# Nanobody variants against uroporphyrin-III C-methyltransferase

The target was a bacterial uroporphyrin-III C-methyltransferase.

Target sequence: MALRVKRVYEEPGEDDGYRVLVDRVWPRGLSRERARLSEWRKELAPSGELRKWFGHRPERWEEFKERYRRELEESGGLEGLRELARRAERENVTLLFGAKDAEHNNARALAEFAAGGEP

Starting nanobody, numbered sequentially along the chain: QVQLVESGGALVQPGGSLRLSCAASGFTFSNSRMRWYRQAPGKEREWVAGIITALDIIDYEDSVKGRFTISRDDARNTVYLQMNSLKPEDTAVYYCAKGALRGGILSPDYWGQGTQVTVSS

A model of the two together, with the target as the first chain:
């Protein structure tokens, strides 16, 4: 089974499995009915401060990931990622995010942490 | 190129032990996500054990917990599966796999050729 990353505004699919939102704030313009979340894990989101500092600037991506990983370690949120990674061995798990950049976002970073940093 | 080569498979009696090895090359081995799968004749390949050093995860399929131990040696770029208290139902080809994140999907993407384990009297 797989750990997947998908924008929350994309249509839910059968292969999504366990659907987990990893943003701190609810996505604008999206009802809970249409989101079809299995879970909302705010503790897996980066801090508002870190998100603001990153500001969707791809050149800050590597440092963003380092600081994000550190926040998770300090908050205990990394255990939540461990639980989802273990679940992904047995069923599909989809990490959902609201940002427009599919390559540089919090859900992508979480998936990279689970992969051991490999692309 | 990523290469994974399994070894150590053999014919053993029930209750016996084996240690499988998976030699890895062609990628940065440290912190990589490594897994063991197995496939019995006429069955689908099933996950057996996994190790994700970056998350401090070691986990096992329920039927092998307490009997199998996954480990790694980064100096030798090798992952191991120590199999104890082997049962006939453990008979399978055992595969080492490396995950990759492609198109927003983290799944097993590279496989070895497998090593045969047969548990029989």
């Amino acid at each position: 089974m797989a750990l997947r990353v998908k924008r929350v505004y994309e249509e839910p699919g059968e292969d999504d499995g366990y659907r987990v939102l990893v943003d701190r704030v609810w996505p604008r313009g999206l009802s809970r009915e249409r989101a079809r979340l299995s879970e909302w894990r705010k503790e897996l989101a980066p801090s508002g401060e870190l998100r603001k500092w990153f500001g969707h600037r791809p050149e800050r991506w590597e440092e963003f990931k380092e600081r994000y990983r550190r926040e998770l370690e300090e908050s205990g949120g990394l255990e939540g990622l461990r639980e989802l990674a273990r679940r992904a061995e047995r069923e599909n798990v989809t990490l959902l995010f609201g940002a427009k950049d599919a390559e540089h976002n919090n859900a992508r970073a979480l998936a990279e942490f689970a992969a051991g940093g490999e692309p | 190129q990523v290469q994974l080569v399994e070894s150590g498979g053999a014919l053993v009696q029930p209750g016996g032990s084996l240690r499988l090895s998976c030699a890895a090359s062609g990628f940065t081995f440290s912190n990589s996500r490594m897994r063991w799968y197995r496939q019995a004749p006429g069955k689908e390949r099933e996950w057996v054990a996994g190790i994700i050093t970056a998350l401090d995860i070691i986990d096992y399929e329920d039927s092998v917990k307490g009997r199998f131990t996954i480990s790694r040696d980064d100096a030798r770029n090798t992952v191991y599966l120590q199999m104890n208290s082997l049962k006939p139902e453990d008979t399978a080809v055992y595969y080492c796999a490396k995950g990759a994140l492609r198109g927003g999907i983290l799944s097993p993407d590279y496989w070895g050729q497998g090593t045969q384990v047969t548990v029989s009297s």

All structures, and all verdicts on whether a change strengthened, weakened or maintained binding, were computed rather than measured.

## 1. L101->M and I105->F

The first variant combined L101->M and I105->F in CDR3 and was expected to reduce affinity sharply relative to the starting design, which remained the baseline. L101 had rested against the target's helical residues R108, A111 and E112, and I105 against R4 on a target strand. The variant could not be placed reliably on the target. Both replacements were hydrophobic, so shape may have mattered, but their effects could not be separated.

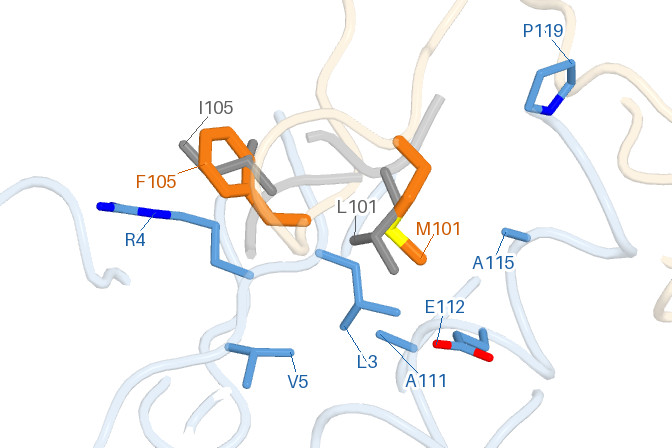
L101->M and I105->F, with old side chains in gray, new ones in orange, and target residues including R4, A111 and E112 in blue. Throughout, dashed lines are the polar contacts of just the one model drawn; the text goes by what most predictions agree on, which may be fewer bonds.

## 2. R33->N

R33->N, in CDR1, was expected to enhance affinity greatly, and this variant became the baseline. The arginine had formed a salt bridge with target E89, whereas the asparagine hydrogen-bonded to the backbone of target A114. In CDR2, I52 gained packing against target A85 and E89, and L55 against target R82, although D56 lost its salt bridge to that arginine. Removing a long, charged side chain may have let CDR2 settle against the helix, outweighing the lost charge pairs.

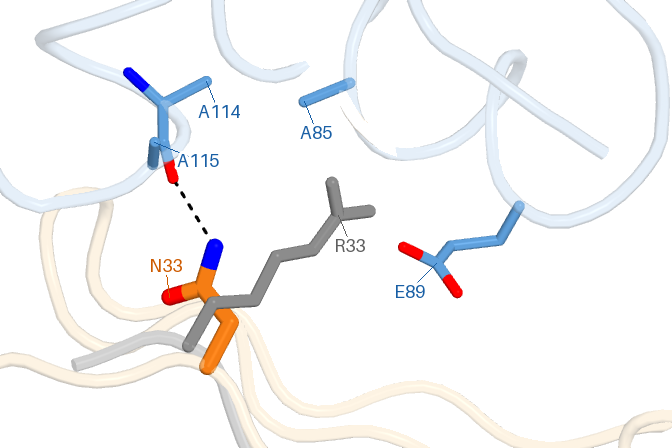
R33->N beside target A85, E89, A114 and A115.

## 3. L101->V

A large reduction in affinity was expected from L101->V in CDR3, and the change was not kept. Where leucine had lain against target R108, A111 and E112, valine only grazed A115 and P119. New packing between binder K98 and target E118 did not compensate. The shorter, beta-branched side chain probably fitted this helical surface less well.

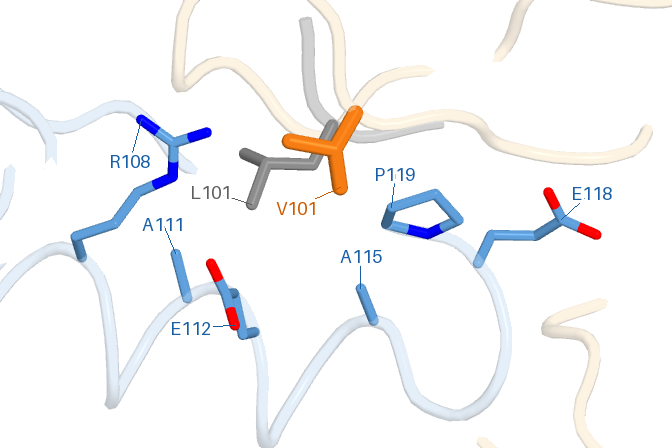
L101->V with target R108, A111, E112, A115, E118 and P119.

## 4. N33->F and I57->V

Together, N33->F in CDR1 and I57->V in CDR2 were expected to enhance affinity, and both entered the baseline. F33 gave up the hydrogen bond to target A114 and only brushed that residue, while V57 lay against target R82 and R86 as isoleucine had. Elsewhere, binder R35 gained a hydrogen bond to the backbone of target M1, binder I52 traded target E89 for A114, and binder D59 picked up packing on target R86. The benefit may have come from these surrounding adjustments, and it could not be assigned to either change alone.

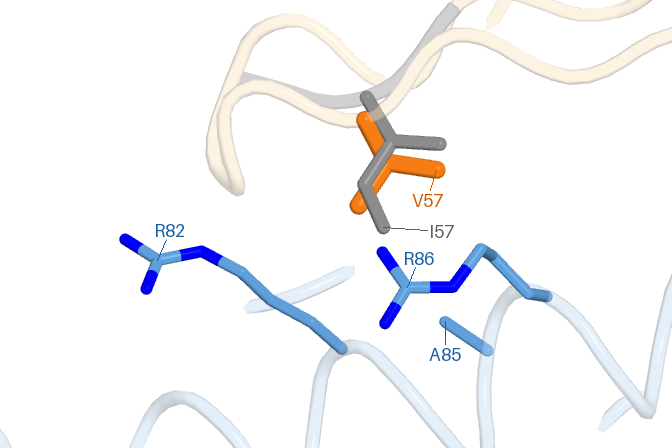
I57->V next to target R82, A85 and R86.

## 5. K98->I

The CDR3 change K98->I was expected to reduce affinity, so lysine stayed. K98 had made only glancing contact with target P119, and isoleucine found no lasting partner. The more telling differences lay around target E89, which lost its salt bridge with binder R35 and its hydrogen bond with W47, and now sat near the binder's like-charged D59. Binder I52 shifted from target A114 to E89, and L101 added contact with target A115. The penalty may therefore have been indirect, arising from poorer polar surroundings for E89.

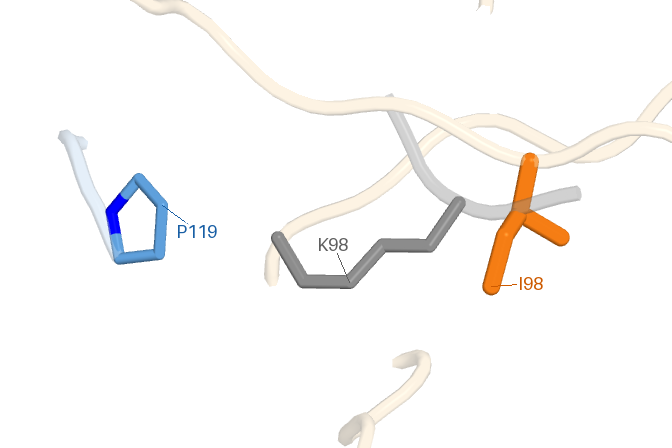
K98->I and target P119.

## 6. L106->W

With L106->W in CDR3, expected affinity fell steeply, and the baseline stood. L106 had paired its backbone with that of target L3 while fitting its side chain among target L3, A114 and A115. No dependable binding arrangement emerged for the tryptophan variant. Its broad indole ring plausibly did not fit this small hydrophobic patch between strand and helix.

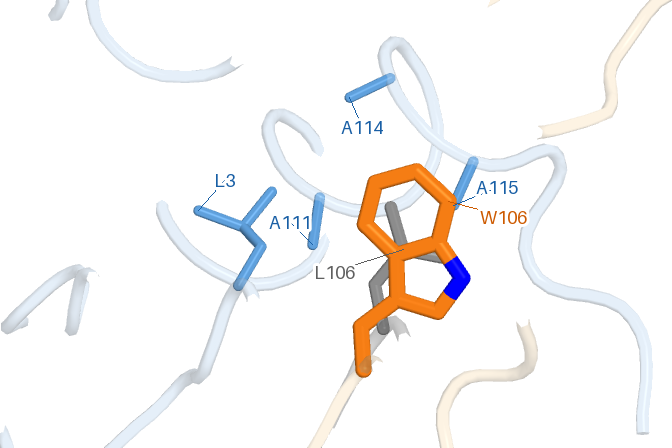
L106->W among target L3, A111, A114 and A115.

## 7. T28->H

T28->H, in CDR1, was expected to leave affinity about the same and was not adopted. Threonine had touched and hydrogen-bonded to target E118, whereas histidine made no persistent contact. That interaction near the end of the target chain apparently contributed little, as is common for polar contacts that water can replace.

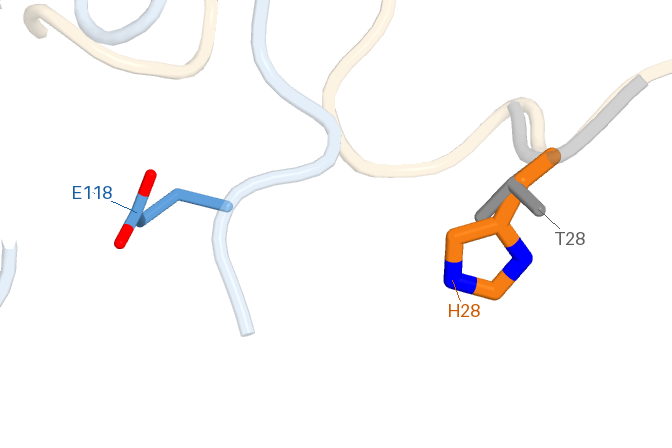
T28->H and target E118.

## 8. V57->Y and L106->Y

Introducing V57->Y in CDR2 and L106->Y in CDR3 was expected to reduce affinity severely, and neither was retained. V57 had sat against target R82 and R86, and L106 against target L3, A114 and A115. The variant's position on the target was too uncertain to assign new contacts. The result agreed with variant 6 in suggesting that a large aromatic ring suited position 106 poorly, though Y57 may also have contributed.

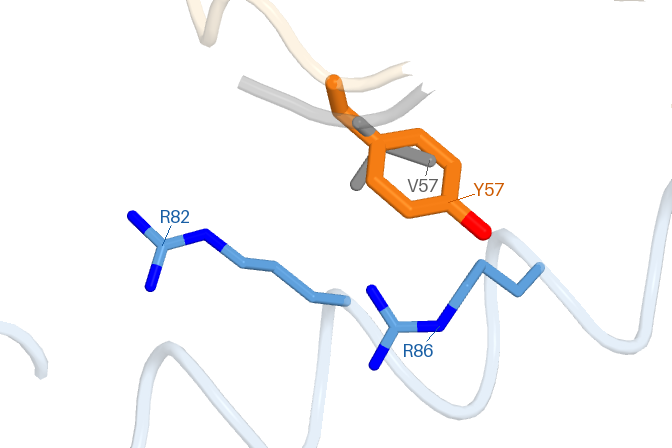
V57->Y near target R82 and R86, with the variant superimposed on the baseline's pose.

## 9. N31->L and L55->Q

The pairing of N31->L in CDR1 with L55->Q in CDR2 brought a large expected reduction in affinity and was set aside. N31 had contacted target G116. L55 had nestled against target L81 and A114, with its backbone hydrogen-bonded to target R82. The modelled complex was unreliable, but a polar amide in that hydrophobic site would probably be costly to bury. A contribution from L31 could not be excluded.

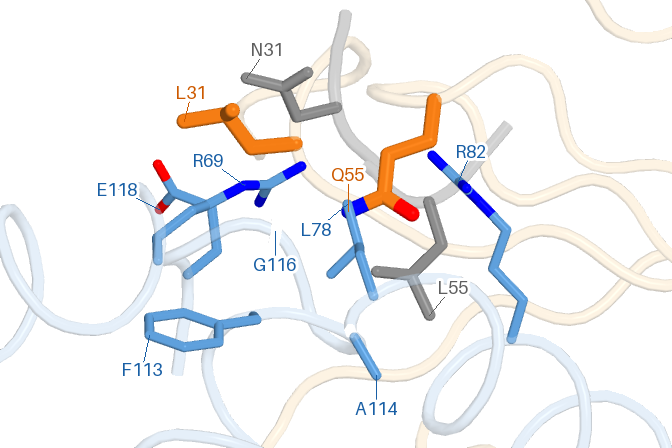
L55->Q and N31->L overlaid on the baseline's pose, with target residues including L78, R82, F113, A114 and G116.

## 10. D59->E and L106->I

D59->E in CDR2 and L106->I in CDR3 were jointly expected to reduce affinity greatly, leaving the baseline as it was. E59 kept the contact with target R86 and the salt bridge to R90, and also touched E89. I106 preserved the backbone bond to target L3 and the packing on L3 and A115, but exchanged A114 for A111.

Binder F33 and L55 gained some packing, while binder R35, W47 and L101 lost theirs on target E89, R90 and E112, respectively. Either a longer acid beside target E89 or altered branching at position 106 could have unsettled the fit, conservative though both changes looked.

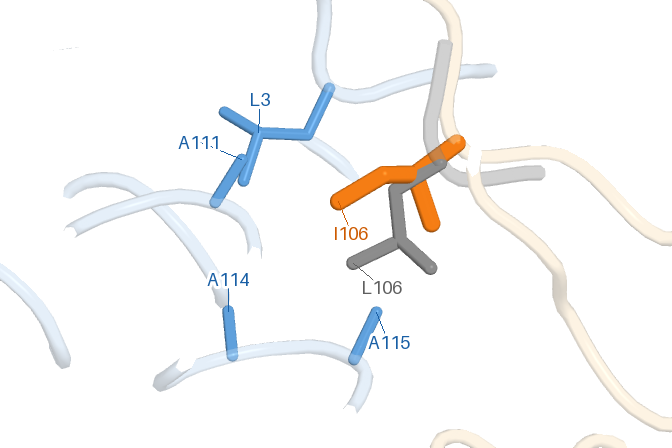
L106->I with target L3, A111, A114 and A115.

## 11. G104->W and L106->I

Combining G104->W with L106->I in CDR3 left expected affinity far below the baseline, and both were dropped. W104 retained glycine's backbone hydrogen bond with target V5 and added packing against target V5, A102 and E103. Binder G103 also gained a backbone hydrogen bond to target R108. However, I106 again moved from target A114 to A111, and binder I52 lost A114 as well. Since variant 10 shared L106->I, that change was a plausible cause, although it was never tested alone.

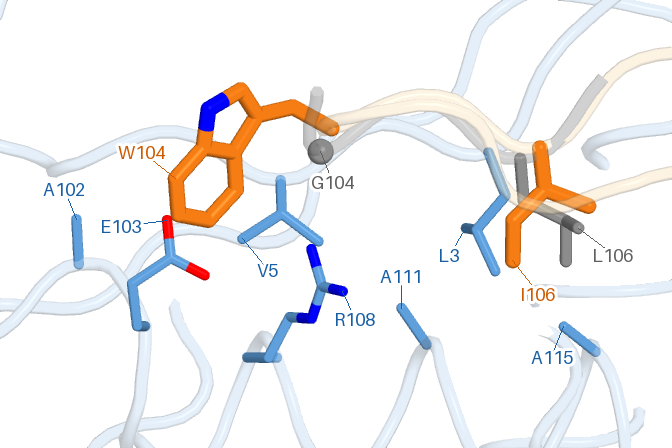
G104->W and L106->I with target residues including L3, V5, A102, E103, A111 and A115.

## 12. G99->L

G99->L, in CDR3, was expected to enhance affinity and was carried into the baseline. Neither glycine nor leucine made sustained contact with the target, and the difference at the interface was new packing of binder F33 against target E89. Leucine may have stiffened the loop or supported neighbouring side chains, but the contacts did not establish a mechanism.

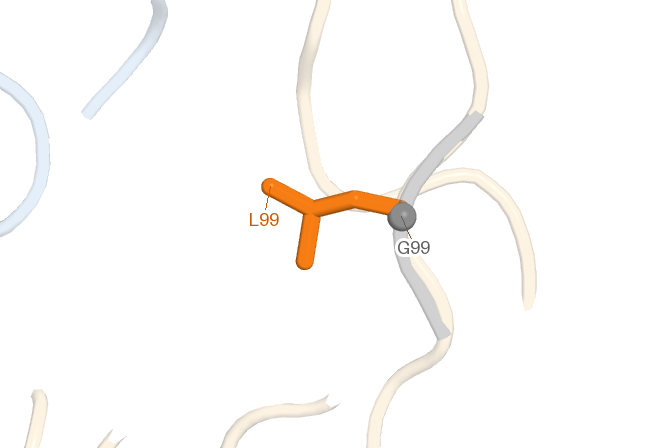
G99->L, with no target residue near enough to be drawn.

## 13. S30->L and F33->I

Two CDR1 changes, S30->L and F33->I, were expected to reduce affinity drastically and went no further. S30 had had no stable partner on the target, while F33 had leaned on target E89. No trustworthy placement was found for the variant. Isoleucine may have been a poor substitute for the flat ring, or L30 may have disturbed the loop.

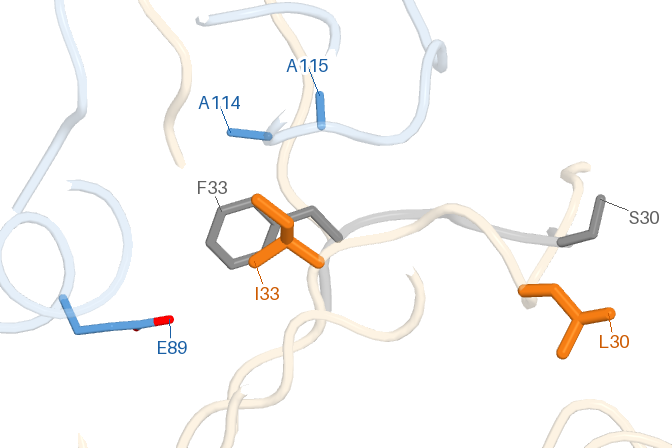
F33->I and S30->L with target E89, A114 and A115.

## 14. N31->S

Expected affinity was essentially unchanged by N31->S in CDR1, and the baseline kept asparagine. Serine maintained the contact with target G116 and added a hydrogen bond to the backbone of target G117. As in variant 7, a hydrogen bond to the target's tail seemed to count for little.

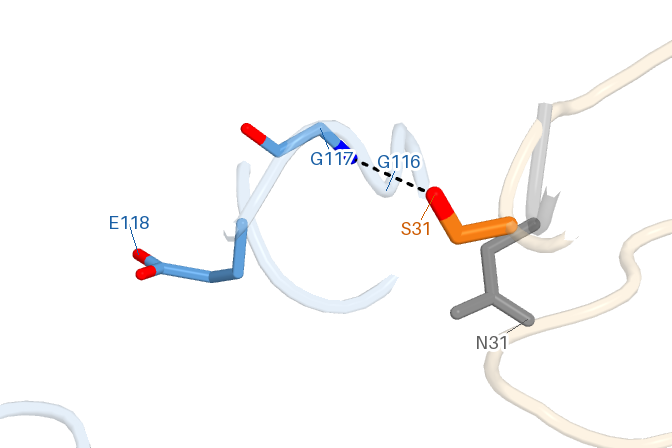
N31->S alongside target G116, G117 and E118.

## 15. G50->A

G50->A, in CDR2, was expected to roughly preserve affinity and was not carried forward. The added methyl group turned a marginal contact with target E89 into packing, but binder F33 lost its contact with E89, and I52 its contact with target A85. The gain and the losses may have cancelled out.

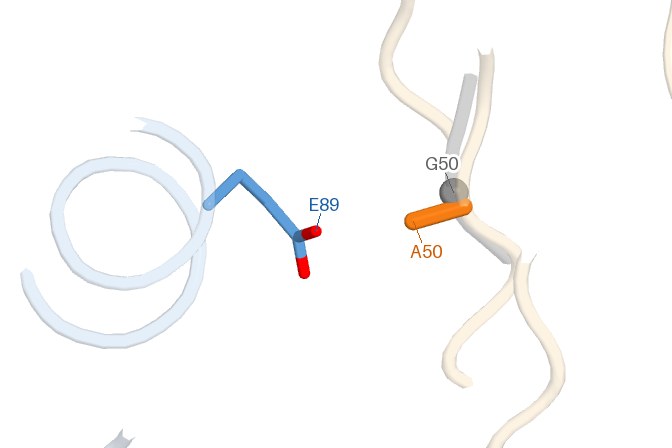
G50->A beside target E89.

## 16. S32->R and L101->V

For S32->R in CDR1 with L101->V in CDR3, the expectation was greatly reduced affinity, so the baseline held. S32 had only skimmed target A115, whereas arginine reached target E118 and formed a salt bridge. V101 this time kept leucine's contacts with target R108, A111 and E112, but binder L55 lost its packing on target F113, and D59 on target R86. Valine was the likelier cause, given variant 3, and may have fitted less snugly even with the same partners. The effect of R32 was not isolated.

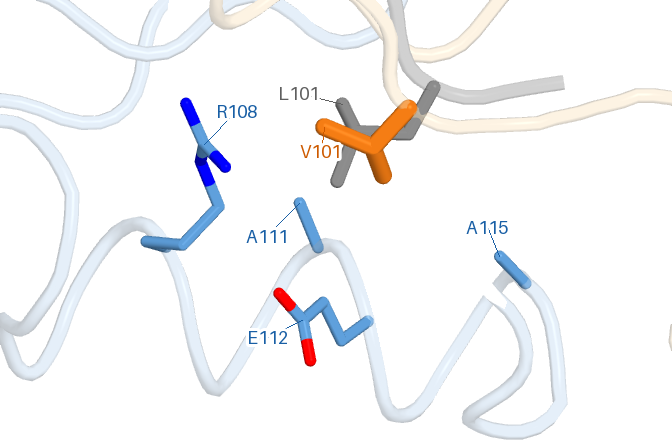
L101->V against target R108, A111, E112 and A115.

## 17. A54->G

No appreciable shift in affinity was expected from A54->G in CDR2, and alanine was retained. The hydrogen bond to target R69 came from the binder's backbone and survived removal of the methyl group, which probably explained the tolerance. Binder F27 gained contact with target P119 without evident benefit.

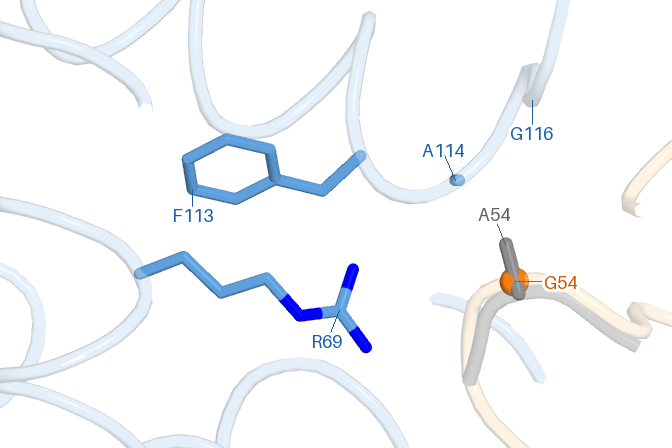
A54->G with target R69, F113, A114 and G116.

## The best design and what the predictions favored

Variant 12 was the best overall. It differed from the start by R33->F, I57->V and G99->L, had a confidently modelled interface, and was expected to have much higher affinity.

Final sequence: QVQLVESGGALVQPGGSLRLSCAASGFTFSNSFMRWYRQAPGKEREWVAGIITALDVIDYEDSVKGRFTISRDDARNTVYLQMNSLKPEDTAVYYCAKLALRGGILSPDYWGQGTQVTVSS

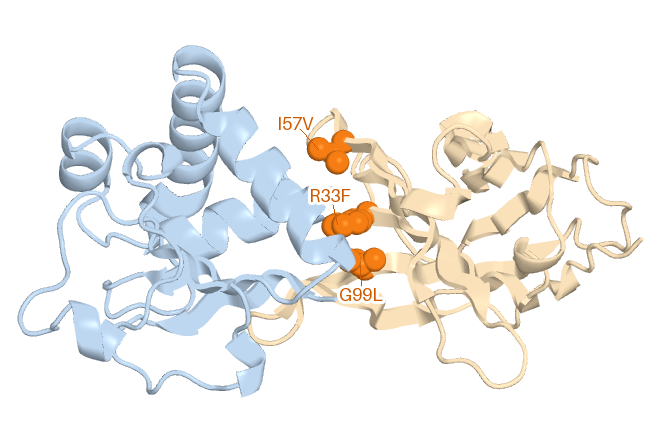
The whole final complex, with the target in pale blue, the binder in pale orange and side chains that differ from the start as orange spheres.

The predictions favored a CDR3 that paired its backbone with target V5 and L3 through G104 and L106. They also favored leucine at 101, against target R108, A111 and E112, and at 106, against target L3, A114 and A115. In CDR2, hydrophobic L55 covered target L81, F113 and A114, although its only replacement came with another change.

Along the target helix from R82 to R90, the preferred binder offered aliphatic I52 and V57, surrounded target E89 with F33, basic R35 and W47, and met target R90 with acidic D59. Several of these residues were never varied, so their roles rested on the modelled contacts alone. Leucine was favored over glycine at 99, and lysine over isoleucine at 98, despite little direct contact.

The predictions argued against arginine at 33, valine at 101 and tryptophan at 106. Paired changes also cast doubt on isoleucine or tyrosine at 106, glutamine at 55 and isoleucine at 33. The single changes at 28, 31, 50 and 54 were tolerated but offered no expected gain. Overall, well-matched side-chain shape at the central contacts appeared to matter more than added bulk or extra polar bonds to the target's tail.